# Shaping a nanobody against a bacterial phosphocarrier protein

The target, a phosphocarrier protein from Bacillaceae: MSFVKETVSRVTMTQPNIQSFIWMVHQYEADVFIHKNERKINGKSLLGLVAAFINSGDPITIITTGTDERELLEAVSAFFMGKTPSV

The starting nanobody: QVQLVESGGGLVQAGDSLRLSCAASGRDISNHLMGWFRQAPGKERERVASIGFGGGSTDYADSVKGRFTISRDNAKRTLYLQMNTLKPEDTAVYYCAAISLEGDLYWGQGTQVTVSS

In silico complex, binder last:
């Protein structure tokens, strides 16, 4: 597994920003998974993100795998730090 | 699974309006995230607008805010893009997109919009 980052979410995942997140990650070839507690959440799955209930302050681990895994990790990390994804 | 077919493109003059439609067939798309993208020659595909399930959670690219309106009619399995005050910069192939709850991404074939000055 190629790139891993542990962080604390500064955002609460609600329907509007889940939509922004999903469109963002689908621009990358790499896979992304988010670990919260013992759950492994597919970051490209709308259902997975809705069911994850990621809140501000939650410790999470971001794991990316694939050709553009570093770029995807940076984009996902920025999102959880509260940065607006590009259009 | 899901097939998306865009229509409503064409050649218009700057300042004109167009309404794009995207008809979905196959599975019910009422629980899908929907969006419009566009790609101009020599440029990367960019997101124009997106709309959540029930139609209330919309988002727009800065370049189209106030001019374009995305909407959906789940009963008719149709996504719309109302494009007002068109500019030559809006010239592109416009694509409909859908993402299922499982994370499957579907694209339409595209419809050409050309805005002459």

The site lay mostly on two helical stretches of the target. One ran from Gln15 to His26, mixing polar residues such as Gln19 and Ser20 with Ile18, Ile22 and the broad ring of Trp23. The other offered hydrophobic Leu46, Leu47 and Val50.

Each effect reported here rests on the scoring of a modelled interface, so structures and outcomes alike were computed, not measured. Residues are numbered sequentially along each chain, without an antibody scheme. Each variant was compared with the working design, the best so far. At first that was the starting nanobody, which could not be placed reliably on the target.

## 1. I99N and L101G

Together, I99N and L101G in CDR3 were predicted to diminish binding. They removed two hydrophobic side chains from the loop, but neither design had a dependable pose to explain the loss.

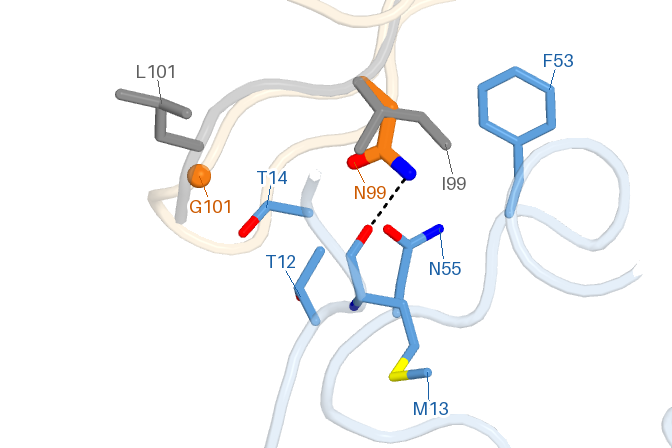
I99N and L101G near target Thr12, Met13, Thr14, Phe53 and Asn55, with the old binder laid onto the new pose (old side chains gray, new orange, target blue). Throughout, dashed lines are the polar contacts of just the one model drawn; the text counts only contacts that most of the models share.

## 2. A97Q

A97Q, at the start of CDR3, scored below the working design. A methyl group became a longer, polar amide, and the binder's placement remained uncertain.

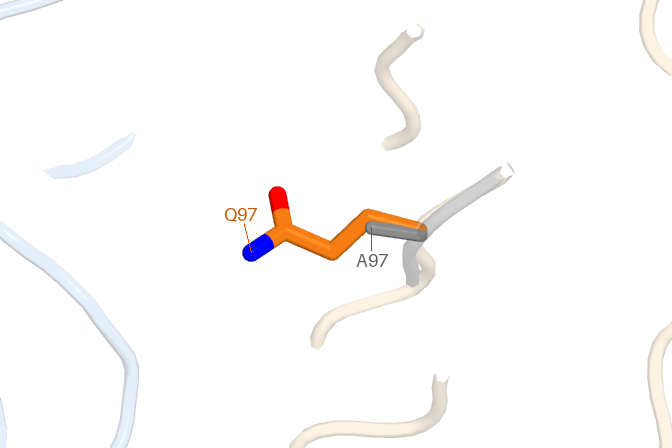
A97Q, with the old binder laid onto the new pose and no target residue close enough to draw.

## 3. L33V and G52Q

Pairing L33V in CDR1 with G52Q in CDR2 gave a predicted loss. One mutation shortened a hydrophobic side chain and the other added a polar one; their effects could not be separated.

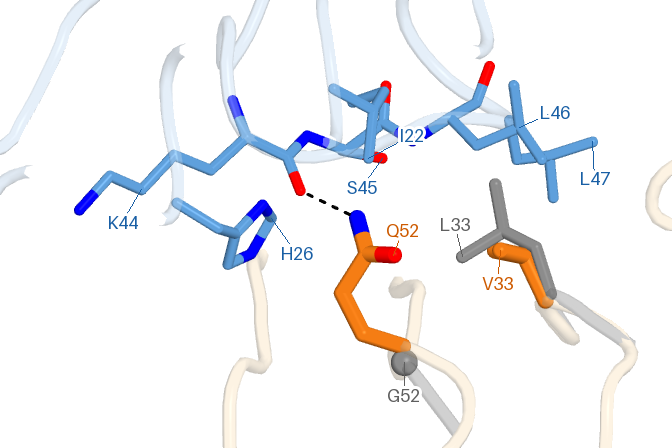
L33V and G52Q near target Ile22, His26 and Lys44 to Leu47, with the old binder overlaid.

## 4. L33P

The predicted effect of L33P was negative. Proline restricts the backbone and removes a hydrogen bond donor, which may have disturbed CDR1, though there were no reliable contacts to inspect.

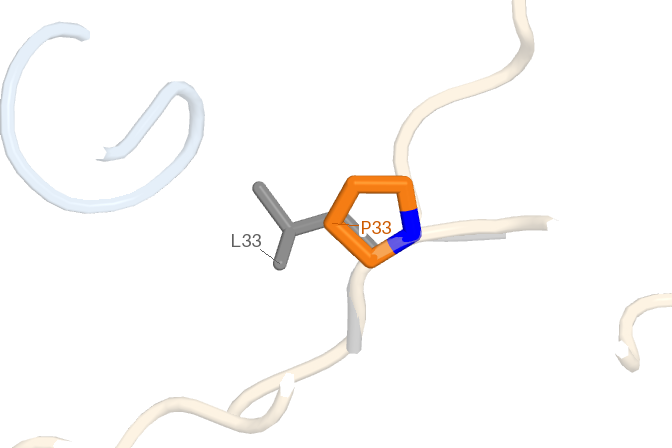
L33P, with the old binder overlaid and no target residue within drawing range.

## 5. L33F and F53L

With L33F and F53L, predicted binding was reduced. CDR1 gained an aromatic ring while CDR2 lost one, and still no clear pose emerged. The starting sequence remained the working design.

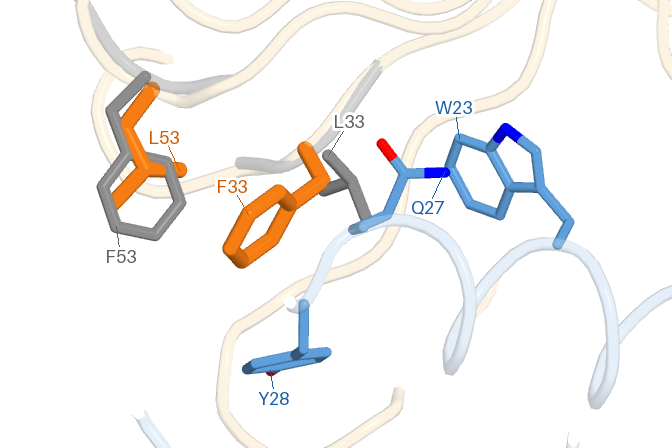
L33F and F53L near target Trp23, Gln27 and Tyr28, with the old binder overlaid.

## 6. S50D and D59R

S50D and D59R, both in CDR2, were predicted to boost binding. The nanobody now had a well-defined pose. Its Asp50 rested against target Trp23 and hydrogen bonded to it, a natural pairing because a carboxylate can accept a bond from the indole NH. Its Arg59 lay along target Gln19 and Ser20 and hydrogen bonded to the serine. Either mutation could have driven the gain, and both were carried forward.

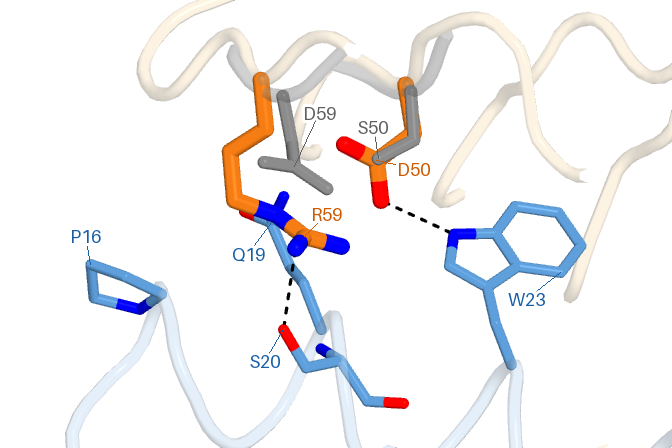
S50D and D59R with target Pro16, Gln19, Ser20 and Trp23.

## 7. R59N and L105N

R59N with L105N left predicted binding essentially unchanged. The shorter Asn59 only grazed target Pro16, Gln19 and Ser20, while Asn105 in CDR3 sat against target His26 as leucine had. The hydrogen bonds from binder positions 59 and 50 to target Ser20 and Trp23 both vanished, so the contacts did not explain the tie. Neither mutation was kept.

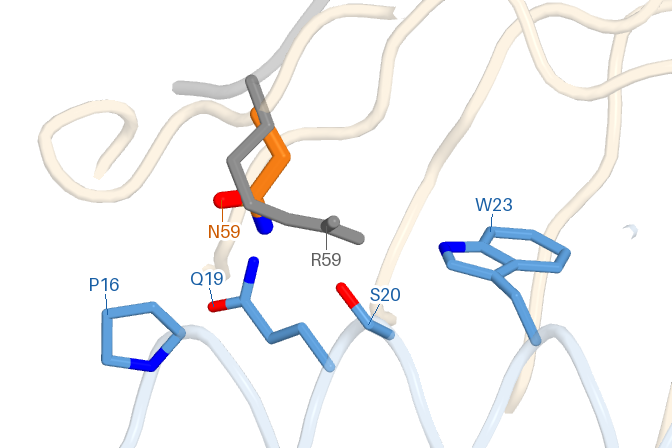
R59N with target Pro16, Gln19, Ser20 and Trp23.

## 8. I51R

I51R in CDR2 scored above the working design and was adopted. Neither isoleucine nor arginine made lasting contact with the target, but binder Ser57 newly settled against target Pro16. The mutation may therefore have acted indirectly, by adjusting how the loop sat.

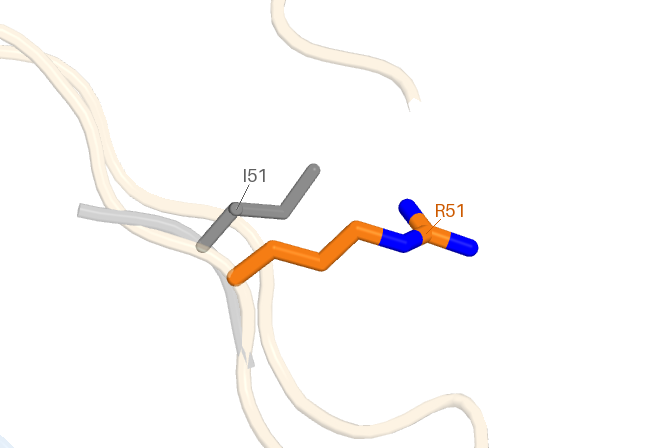
I51R, with no target residue near enough to show.

## 9. D50E and F53L

D50E and F53L brought a large predicted loss, and the pose became uncertain. In the working design, Asp50 hydrogen bonded to target Gln19 and Trp23, while the binder's Phe53 covered target Leu46 and Val50. Glutamate's extra carbon may have misplaced the carboxylate, or leucine may have covered the hydrophobic patch less well.

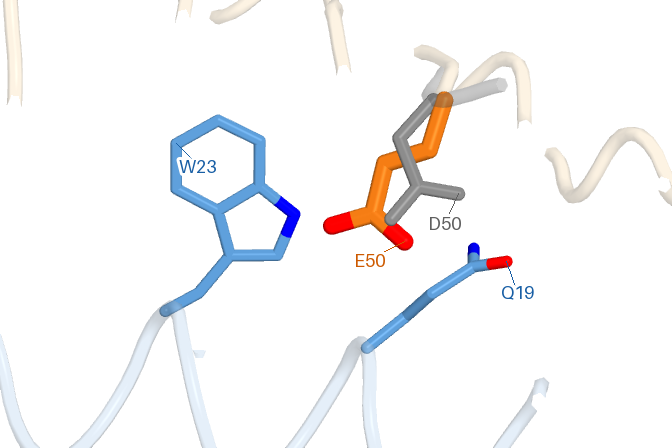
D50E laid onto the earlier design's pose, beside target Gln19 and Trp23.

## 10. D50S and R59D

D50S and R59D, which restored two starting residues, sharply reduced predicted binding. Ser50 still met target Trp23 but made neither of aspartate's hydrogen bonds. Asp59 merely brushed target Ser20, whereas arginine had bonded to it and lain across Pro16 and Gln19.

Elsewhere, binder Ser57 lost its contact with target Pro16, and binder Leu101 lost its backbone hydrogen bond to target Leu46. This suggested that Asp50 and Arg59 together helped seat the wider interface.

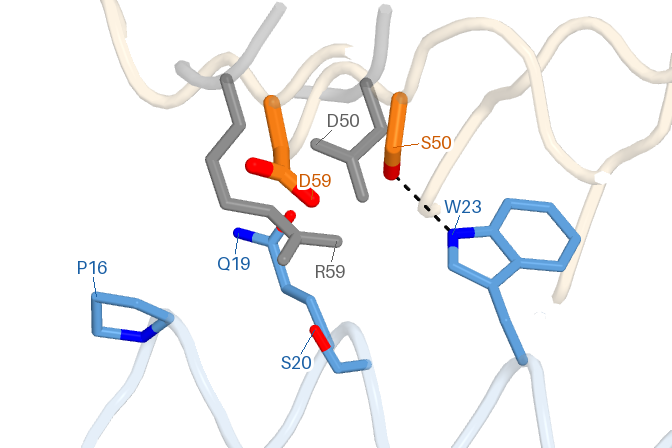
D50S and R59D with target Pro16, Gln19, Ser20 and Trp23.

## 11. G35V and G56Q

The variant carrying G35V in CDR1 and G56Q in CDR2 scored far below the working design. Binder Gly35 had lightly touched target Trp23, and Gly56 target Gln15; afterward, no reliable pose remained. Either position may have needed glycine's small size or backbone freedom.

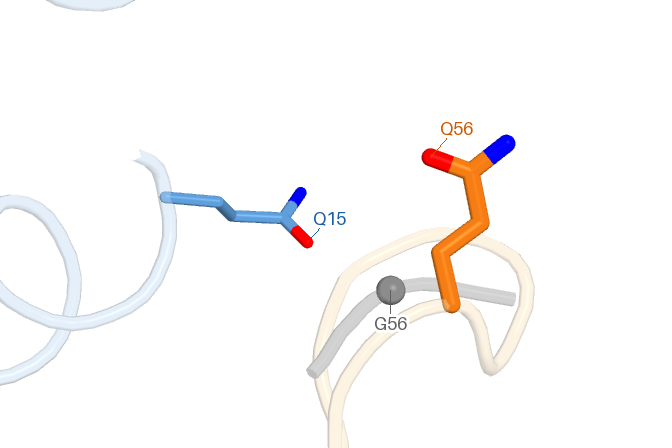
G56Q laid onto the earlier design's pose, beside target Gln15.

## 12. L33F

L33F alone was predicted to diminish binding greatly. Binder Leu33 had nestled against target Gln19 and Trp23, and with phenylalanine the complex could no longer be modelled confidently. Since the earlier valine and proline variants also lost ground, the position seemed to favor leucine's particular size and shape.

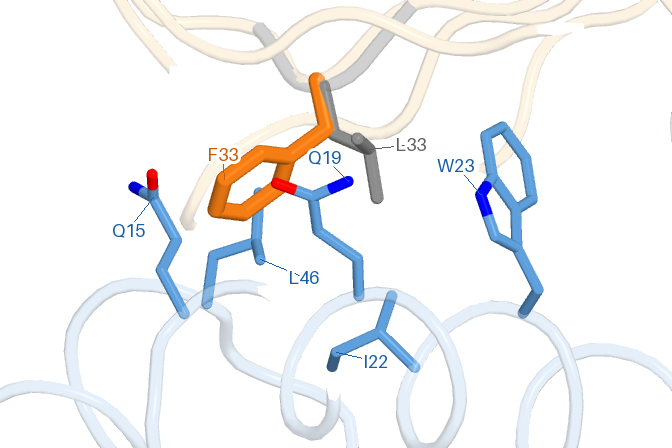
L33F laid onto the earlier design's pose, among target Gln15, Gln19, Ile22, Trp23 and Leu46.

## 13. D50S and I99R

Combining D50S with I99R had a strongly negative predicted effect and left the pose unresolved. Binder Ile99 had fitted against target Ile22, Trp23 and His26, an aliphatic and aromatic surface that probably suited it better than a long, charged arginine. However, the carboxylate that bonded to target Gln19 and Trp23 was gone too, so the cause was ambiguous.

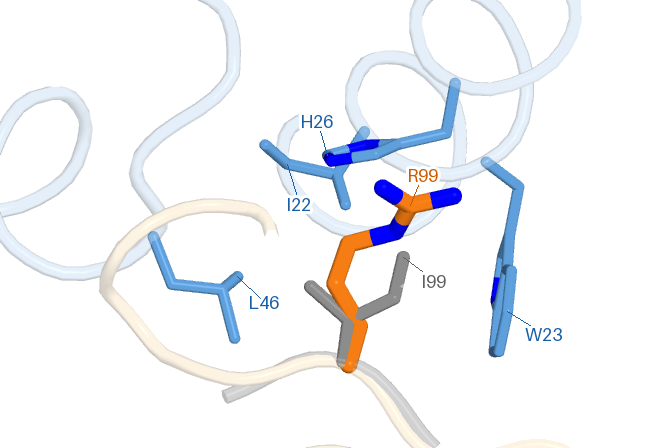
I99R laid onto the earlier design's pose, among target Ile22, Trp23, His26 and Leu46.

## 14. D50I

Predicted binding fell steeply with D50I, and the binder had no clear placement. An isoleucine side chain cannot reproduce aspartate's hydrogen bonds to target Gln19 and Trp23. This single mutation isolated position 50, and a preference there for a short carboxylate would also fit the serine and glutamate variants.

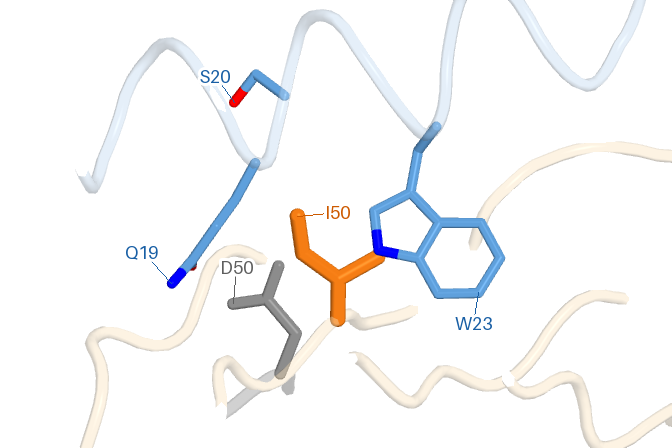
D50I with target Gln19, Ser20 and Trp23.

## 15. L33Y and L105T

L33Y with L105T produced a large predicted loss. Binder Leu33 had contacted target Gln19 and Trp23, and Leu105 target His26, but the new contacts could not be established. Tyrosine was the likelier cause, given the result with phenylalanine, although threonine may have contributed.

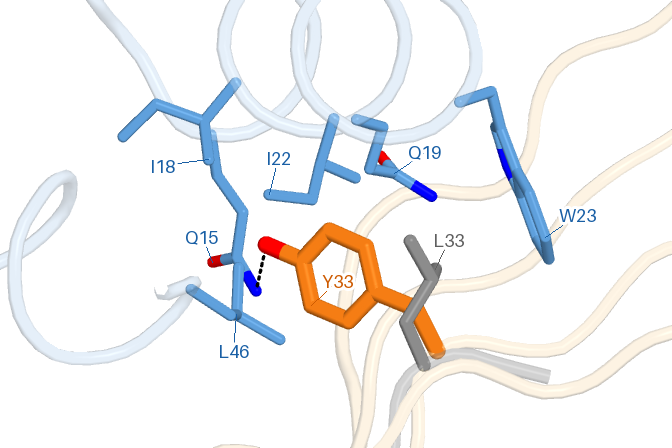
L33Y with target Gln15, Ile18, Gln19, Ile22, Trp23 and Leu46.

## 16. I29V and G52F

I29V with G52F produced a large predicted gain, and both were kept. In CDR2, Gly52 had only skimmed target Gln19, whereas Phe52 pressed against target Gln15, Ile18, Gln19, Leu46 and Val50, bridging the two helical stretches. Binder Asp50 also gained packing against target Gln19, while binder Ser57 added a contact with target Gln15 and a hydrogen bond to Gln19.

Position 29 in CDR1 had no consistent target contact before or after. A ring filling a partly hydrophobic gap was thus the more plausible explanation, though G52F was never tried alone.

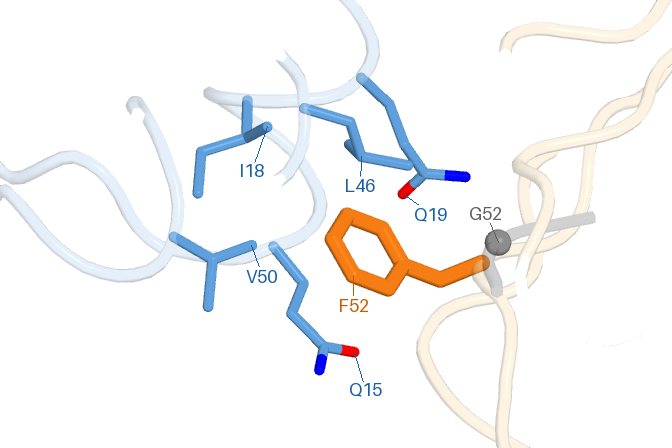
G52F with target Gln15, Ile18, Gln19, Leu46 and Val50.

## What this target wants from a binder

Variant 16 was the best overall, with a confidently modelled interface and predicted binding far above the start. It carried I29V, S50D, I51R, G52F and D59R.

Its sequence: QVQLVESGGGLVQAGDSLRLSCAASGRDVSNHLMGWFRQAPGKERERVADRFFGGGSTRYADSVKGRFTISRDNAKRTLYLQMNTLKPEDTAVYYCAAISLEGDLYWGQGTQVTVSS

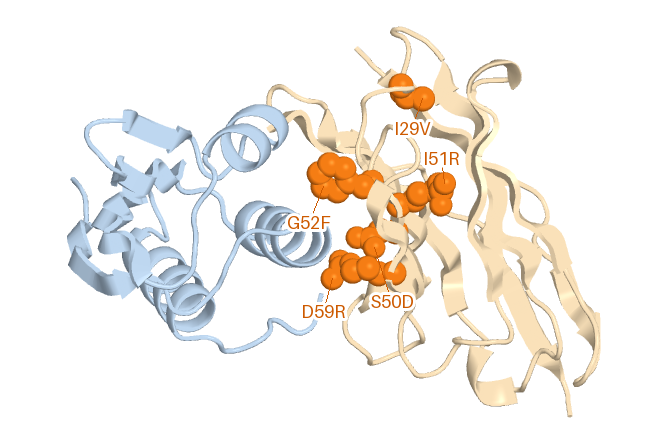
The whole final complex, with the target pale blue, the binder pale orange and side chains that differ from the start as orange spheres.

The predictions favored a binder that surrounded the target's Trp23 and Gln19. A short carboxylate at binder position 50 hydrogen bonded to both, while the binder's nonpolar Leu33, Ala97, Ile99 and framework Phe37 gathered around the tryptophan.

They also favored hydrophobic cover around target Leu46, supplied by the binder's aromatic Phe52 and Phe53 and by Leu101, whose backbone bonded to target Ser45, Leu46 and Leu47. Arginine was preferred to isoleucine at binder position 51, apparently indirectly. Binder Arg59 and Leu105, facing target Ser20 and His26, looked more tolerant, since asparagine at both made little predicted difference.

The clearest things to avoid, by these predictions, were an aromatic ring at binder position 33 and giving up Asp50. Proline at 33 and glutamine at 97 were disfavored in the starting design. Paired mutations gave less direct warnings against polar or charged residues at 99, an acid at 59, smaller residues at 53 or 101, and side chains in place of Gly35 or Gly56.